The binder covers a largely helical surface of its target, along with an adjoining loop. The target is a Leeuwenhoekiella protein annotated as viral A-type inclusion protein, possibly just one domain of it, and the binder is a nanobody.

Target: MNIFNKCLVVFACITLSASMSSCDANAALRDQYNTLFTEVIAIHDEIMPEMGKLTELQEQLQAQDSMTPAQQEILDKLKETDRSMMSWMHDFTDTYVKDRTPVAKMTAAELKENIEGLETELDEVKELRDFTNESIALAQKNLN

Starting nanobody: EVQLVESGGGLVQAGGSLRLSCVASGIDLKDNPMAWYRQPPGNERDWVATIFGKFIVYADSVKGRFTVSRDNAKNTLYLQMNSLEPEDTATYYCWDQNNAIWGQGTLVTVSS

This is the structural model for those sequences.
Amino acid sequence: MNIFNKCLVVFACITLSASMSSCDANAALRDQYNTLFTEVIAIHDEIMPEMGKLTELQEQLQAQDSMTPAQQEILDKLKETDRSMMSWMHDFTDTYVKDRTPVAKMTAAELKENIEGLETELDEVKELRDFTNESIALAQKNLN
Amino acid sequence: EVQLVESGGGLVQAGGSLRLSCVASGIDLKDNPMAWYRQPPGNERDWVATIFGKFIVYADSVKGRFTVSRDNAKNTLYLQMNSLEPEDTATYYCWDQNNAIWGQGTLVTVSS
Repeated sequence: MNIFNKCLVVFACITLSASMSSCDANAALRDQYNTLFTEVIAIHDEIMPEMGKLTELQEQLQAQDSMTPAQQEILDKLKETDRSMMSWMHDFTDTYVKDRTPVAKMTAAELKENIEGLETELDEVKELRDFTNESIALAQKNLN
Repeated sequence: EVQLVESGGGLVQAGGSLRLSCVASGIDLKDNPMAWYRQPPGNERDWVATIFGKFIVYADSVKGRFTVSRDNAKNTLYLQMNSLEPEDTATYYCWDQNNAIWGQGTLVTVSS
């Protein structure tokens, strides 16, 4: 068994070093990282079913013989929502998913930097959720 | 202890399909970001895809041809590979992103 990530791991390495304190501090930071990452993805997963509705509403608006100026503005918001989701997923994937240093291997400095970044991502994905829900609700109201 | 065991590799003709499996123990796959990586002969491991919840993303080189899925009841991750090309020849690895645990790998050979 590889037990090298706990304070008990250091028990066999004995006299030598500061590794015991680092082990405990990094474990808490890894838990914080994982909690934030999971929370960001949970918000994304909440939005995903709404993206299907967003596509259907765009199709309904565009299928009309003509659109009012208000309906054109709503269509633009639906398209902006699509672009915002795509842009967010691209940026998140490049930063936190593709070829990411394994959480278990991150230093304390790396963990703290990524935690700050994930706190920002959480705010951004919540804003995306709110914008998505608002755009859909407005579209539904204006299609009867 | 976390263990990941891949299977399903083999020899396939270009244009063919294979389905890889990764059986996990010691973790619940639904609670962990999981990935597929591949290592072509003589090269470094390249990211293929990641899945966590409904979040699923693919490398550009496999997008549209490969599909990741998960069976939570069997604690098994899948990689469905379609329209295989000789450049897809590699050892494929399942990866537990949080614990930094690799499986042993399963070899896929795509002949032209």

Residues are numbered sequentially along each chain, not by an antibody convention. All structures and binding outcomes here are computed predictions, not measurements. Each variant is built on and compared with the current lead, the best design so far, and its mutations are kept only if it takes over. Mutations are always in the binder.

Q: Is alanine in place of Val57, in CDR2, expected to increase affinity?

A: Yes, an increase is expected, and this variant becomes the current lead. Both side chains rest against target Thr93, so the contacts leave the gain unexplained. The smaller one may simply fit more easily.

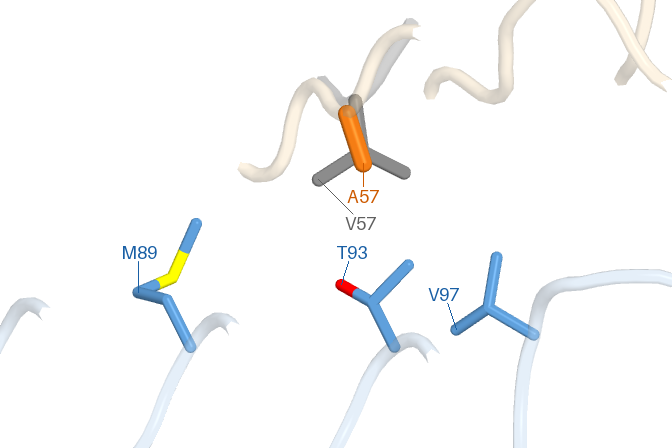
Alanine (orange) in place of Val57 (gray), with target Met89, Thr93 and Val97 (blue). Only one of the repeated predictions is pictured each time, with dashes for its possible hydrogen bonds; the text counts only contacts that most of the models share.

Q: True or false: glutamine in place of Asn98, in CDR3, is predicted to favor binding.

A: False; it is predicted to disfavor binding. Asparagine only grazes target Asn34 and Arg100, while the longer glutamine settles against Asn34. That closer contact does not account for the loss.

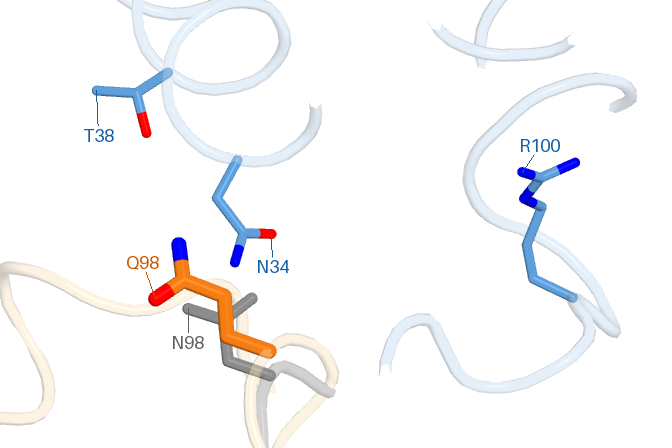
Glutamine in place of Asn98, with target Asn34, Thr38 and Arg100.

Q: With methionine in place of Pro33, in CDR1, does the modelled binder attach better?

A: No, it is predicted to attach less well. Either residue meets target Phe37, so methionine adds no partner, and proline's rigidity may be missed.

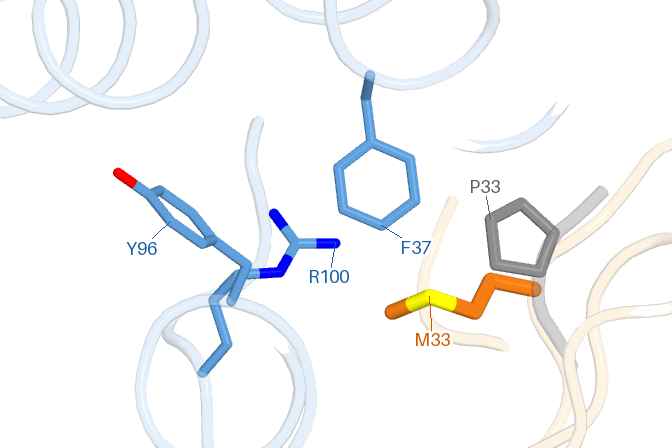
Methionine in place of Pro33, with target Phe37, Tyr96 and Arg100.

Q: Does the variant with tyrosine in place of Ala100, in CDR3, gain or lose predicted affinity?

A: It loses a great deal of predicted affinity. Alanine touches target Pro102, and tyrosine reaches Lys105 too. The ring may be too bulky to sit comfortably beside this loop.

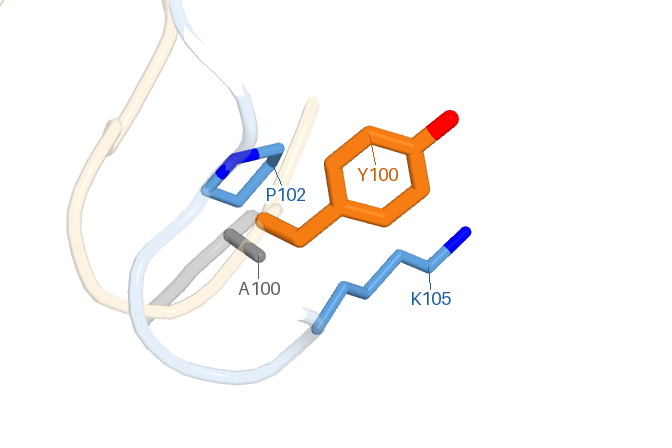
Tyrosine in place of Ala100, with target Pro102 and Lys105.

Q: Is glutamate in place of Gln97, in CDR3, expected to increase affinity?

A: No; a decrease is expected. Glutamine lies against target Arg100 and hydrogen-bonds to it through its own backbone. Glutamate trades that bond for a salt bridge, and binder Tyr37 loses its bond to the backbone of target Asp99. The charge pair apparently cannot repay these losses.

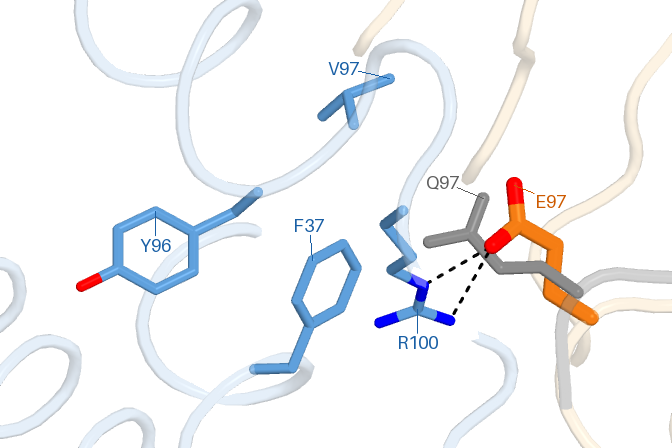
Glutamate in place of Gln97, with target Phe37, Val97 and Arg100.

Q: True or false: tyrosine in place of Gln97 is predicted to favor binding.

A: False; it is predicted to disfavor binding strongly. Glutamine engages target Arg100, but with tyrosine no reliable binding arrangement emerges. Perhaps a rigid ring cannot fit there.

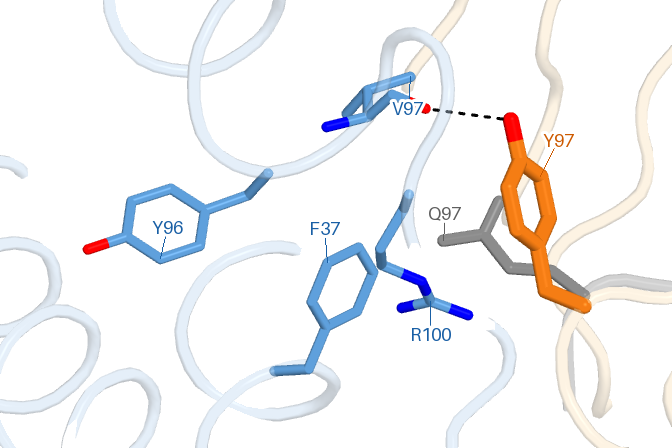
Tyrosine in place of Gln97, with target Phe37, Tyr96 and Arg100.

Q: With valine in place of Pro33 and leucine in place of CDR2's Lys54, does the modelled binder attach better?

A: No, it is predicted to attach less well. Valine still meets target Phe37, and leucine keeps lysine's contacts with target Asp45 and Met48. Elsewhere the interface shifts: binder Asp60 gains a salt bridge to target Lys98, while binder Phe52 leaves target Phe37 and binder Trp47 leaves target Thr93. This variant cannot show which mutation is responsible.

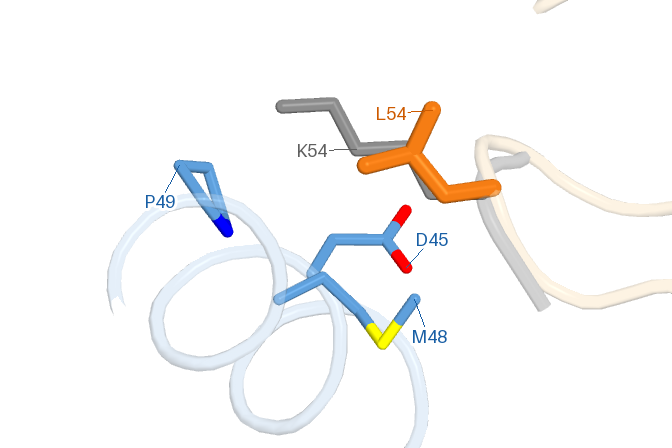
Leucine in place of Lys54, with target Asp45, Met48 and Pro49.

Q: Does the variant with leucine in place of CDR2's Phe55 and aspartate in place of Asn98 gain or lose predicted affinity?

A: Its predicted affinity falls sharply. Phenylalanine spans target Ile41, His44, Met89, Phe92 and Val97, with a backbone hydrogen bond to Asp45. Leucine retains only Ile41 and Phe92, while aspartate merely brushes target Asn34. An underfilled hydrophobic patch is a likely cause, though neither mutation is isolated.

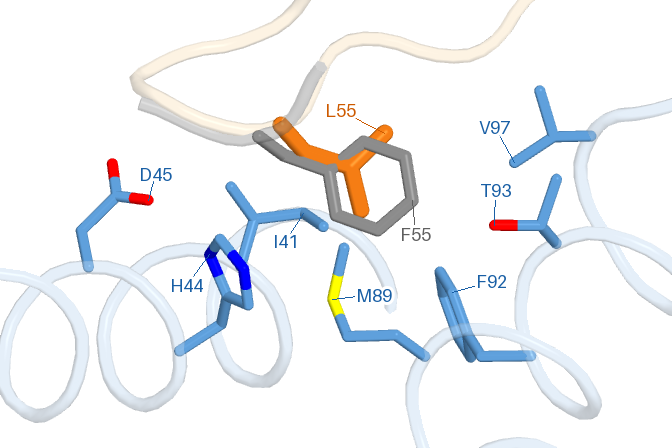
Leucine in place of Phe55, with target Ile41, His44, Met89 and Phe92.

Q: Are phenylalanine in place of CDR2's Thr50 and glutamine in place of Asn98 together expected to increase affinity?

A: Yes, an increase is expected, and both enter the current lead. Threonine touches only target Val97, whereas phenylalanine also reaches target Phe37. Glutamine again meets target Asn34, and binder Phe55 picks up target Trp88. Since glutamine alone fared worse, the new ring probably drives the gain by covering nonpolar surface.

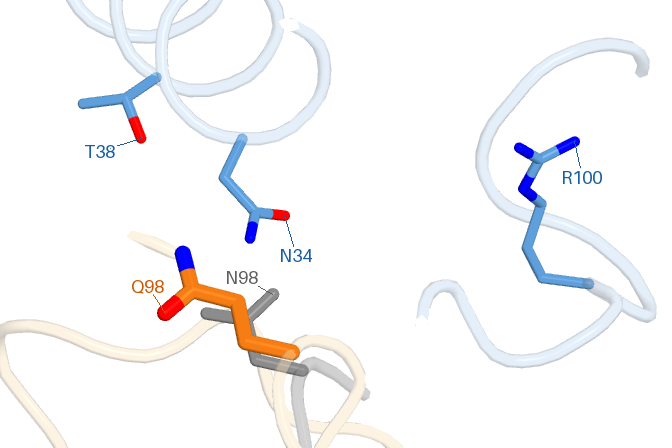
Glutamine in place of Asn98, with target Asn34, Thr38 and Arg100.

Q: True or false: serine in place of Phe50 is predicted to favor binding.

A: False; predicted binding is far weaker. Small, polar serine loses target Phe37 and hardly reaches Val97, and binder Trp47 also parts from that valine. This supports the need for hydrophobic bulk here.

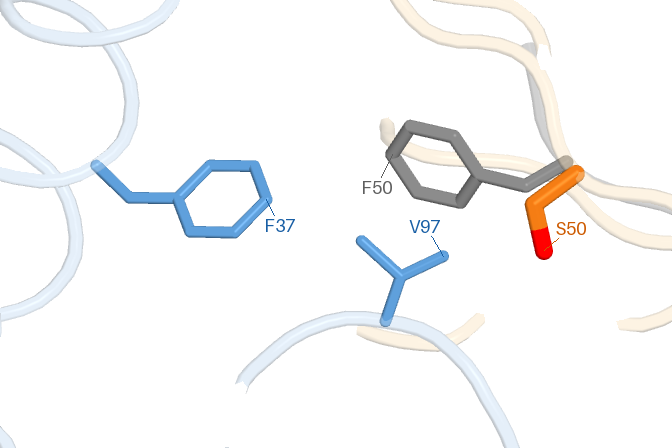
Serine in place of Phe50, with target Phe37 and Val97.

Q: With glutamate in place of Ala57 and alanine in place of Gln97, does the modelled binder attach better?

A: No, it is predicted to attach far less well. In the current lead, Ala57 touches target Thr93 and Gln97 touches target Phe37. The variant finds no dependable pose, which could reflect the added charge, the lost glutamine or both.

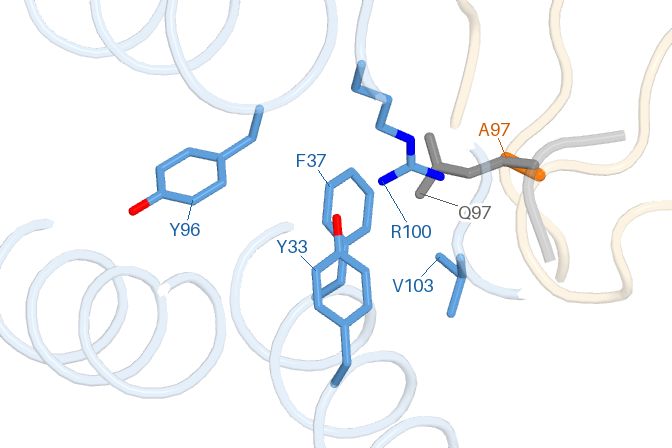
Alanine in place of Gln97, with target Phe37, Arg100 and Val103.

Q: Does the variant with only leucine in place of Lys54 gain or lose predicted affinity?

A: Neither; predicted affinity is about unchanged, so lysine stays. Both residues contact target Asp45 and Met48, and the hydrogen bond to Asp45 comes from the binder's backbone, so the positive charge seems dispensable. This hints that valine at position 33 caused the earlier pair's loss, though that was on a different lead.

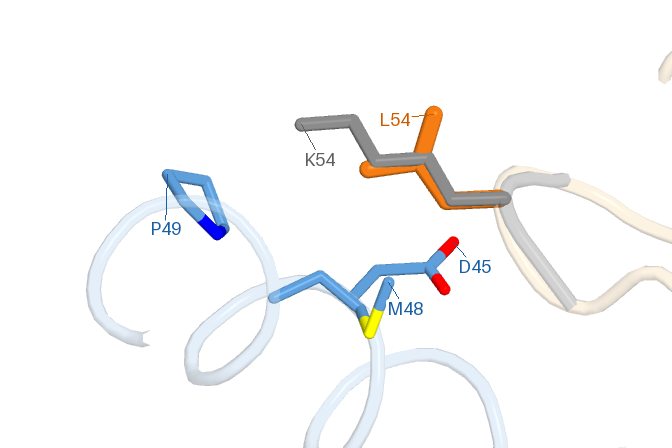
Leucine in place of Lys54, with target Asp45, Met48 and Pro49.

Q: Is tyrosine in place of both Phe50 and Phe55 expected to increase affinity?

A: No; a large decrease is expected, and the model offers no trustworthy pose. The phenylalanines cover the target's nonpolar surface, including Phe37, Ile41, Met89 and Phe92. Burying hydroxyl groups there may be costly, but the two mutations cannot be separated.

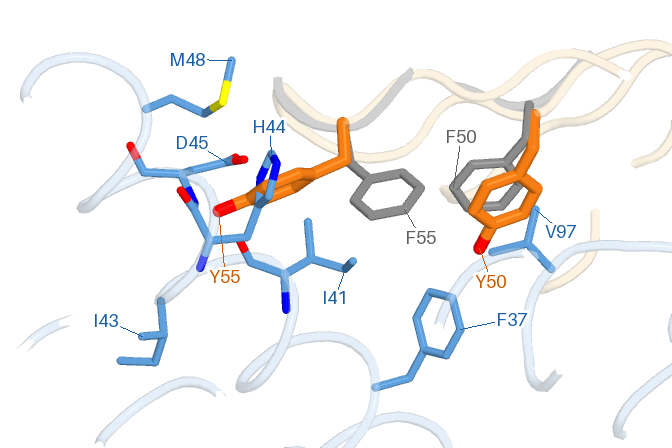
Tyrosines in place of Phe50 and Phe55, laid onto the earlier design's pose, with target Phe37, Ile41, His44 and Val97.

Q: True or false: leucine in place of Phe52, in CDR2, is predicted to favor binding.

A: False; it is predicted to disfavor binding. Leucine keeps target Phe37 and Ile41 but loses Thr38. The broad ring probably covers this helix more fully.

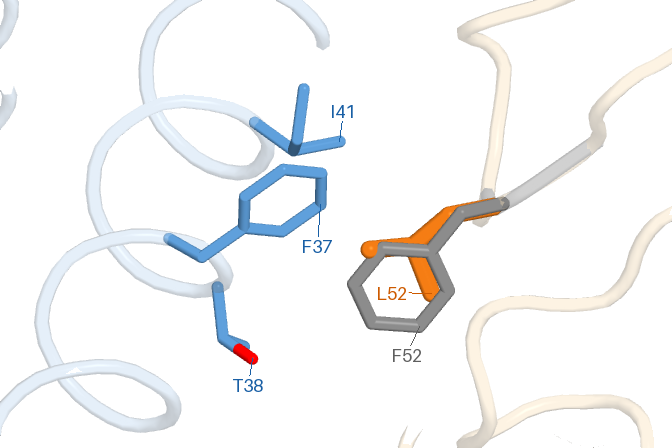
Leucine in place of Phe52, with target Phe37, Thr38 and Ile41.

Q: With phenylalanine in place of Pro33 and leucine in place of Gln97, does the modelled binder attach better?

A: No, predicted attachment is much poorer. Position 33 still touches target Phe37. Position 97 moves from that residue to target Arg100 and forms a backbone-to-backbone bond with Val103, while binder Lys54 loses target Met48. These contacts hardly explain so large a drop, and either mutation could contribute.

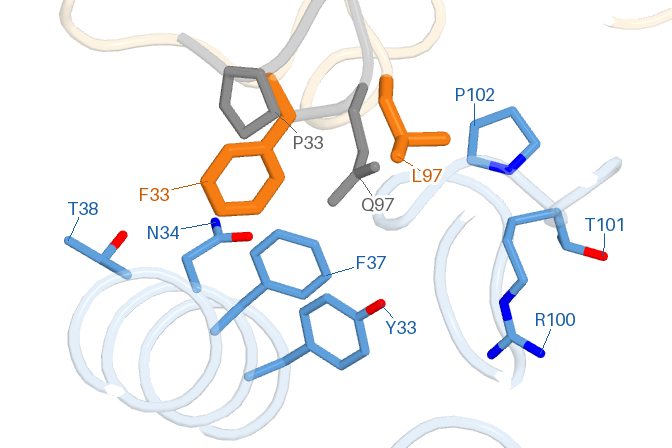
Phenylalanine in place of Pro33 and leucine in place of Gln97, with target Phe37, Arg100 and Pro102.

Q: Does the variant with aspartate in place of Trp95, in CDR3, gain or lose predicted affinity?

A: It gains predicted affinity and becomes the current lead. Tryptophan leans on target Pro102, whereas aspartate has no lasting target contact. Binder Gln97 now lies against target Arg100, and binder Gln98 swaps simple contact with target Asn34 for a hydrogen bond, adding a backbone-to-backbone bond with target Val103. Binder Pro33 leaves target Phe37. Removing the large ring may let CDR3 settle against the target's loop.

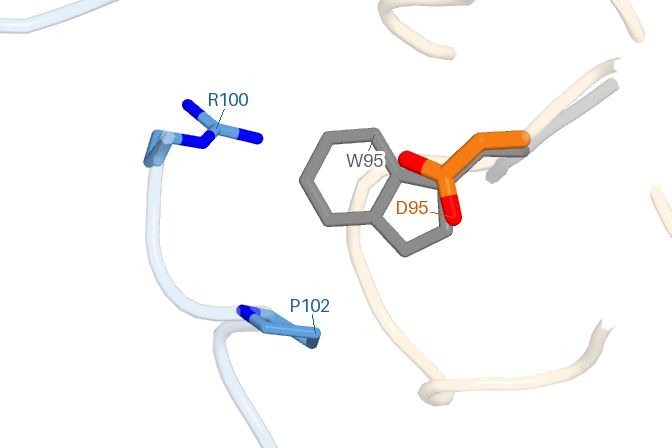
Aspartate in place of Trp95, with target Arg100 and Pro102.

Q: Are tyrosine in place of Phe50 and serine in place of Ala100 together expected to increase affinity?

A: No; a decrease is expected. Tyrosine keeps target Phe37 and Val97, and serine keeps target Pro102 and Lys105, so the contacts give no explanation. Either added hydroxyl might be poorly accommodated.

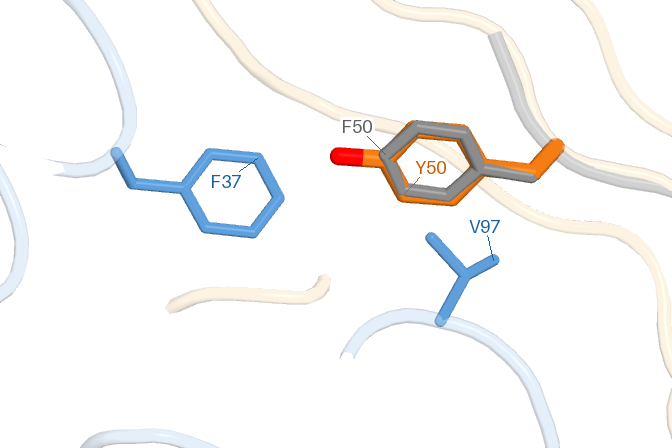
Tyrosine in place of Phe50, with target Phe37 and Val97.

The best design overall carries phenylalanine in place of Thr50, alanine in place of Val57, aspartate in place of Trp95 and glutamine in place of Asn98. It is predicted to bind far better than the start, with a confidently modelled interface.

Final nanobody: EVQLVESGGGLVQAGGSLRLSCVASGIDLKDNPMAWYRQPPGNERDWVAFIFGKFIAYADSVKGRFTVSRDNAKNTLYLQMNSLEPEDTATYYCDDQQNAIWGQGTLVTVSS

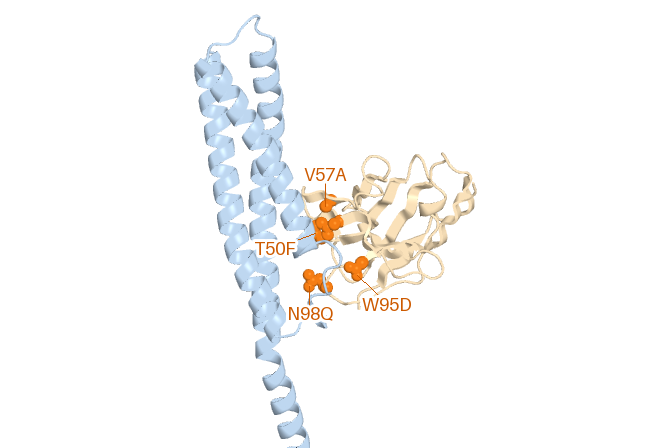
The final complex, with the target pale blue, the binder pale orange and side chains that differ from the start as orange spheres.

For this target, the predictions favor phenylalanines in CDR2 over the helical surface. Binder position 50 covers target Phe37 and Val97, position 52 covers Phe37, Thr38 and Ile41, and position 55 covers Ile41, His44, Trp88, Met89 and Phe92. Framework Trp47 adds contact with target Thr93, Val97 and Lys98. Position 54 bonds to target Asp45 through its backbone and accepts lysine or leucine.

In CDR3, the predictions favor glutamine at position 97, beside target Arg100, and aspartate over tryptophan at 95. In that setting, binder Gln98 hydrogen-bonds to target Asn34 and to the backbone of Val103 and Ala104, although it does not help when introduced alone. Alanine suits binder positions 57 and 100, and proline remains the preferred residue at 33.

The predictions argue against shrinking the CDR2 rings, against bulk at binder positions 95 and 100, and against replacing Gln97, even to gain a salt bridge. Tyrosines at 50 and 55 also look unfavorable, though they are tested only in paired mutations.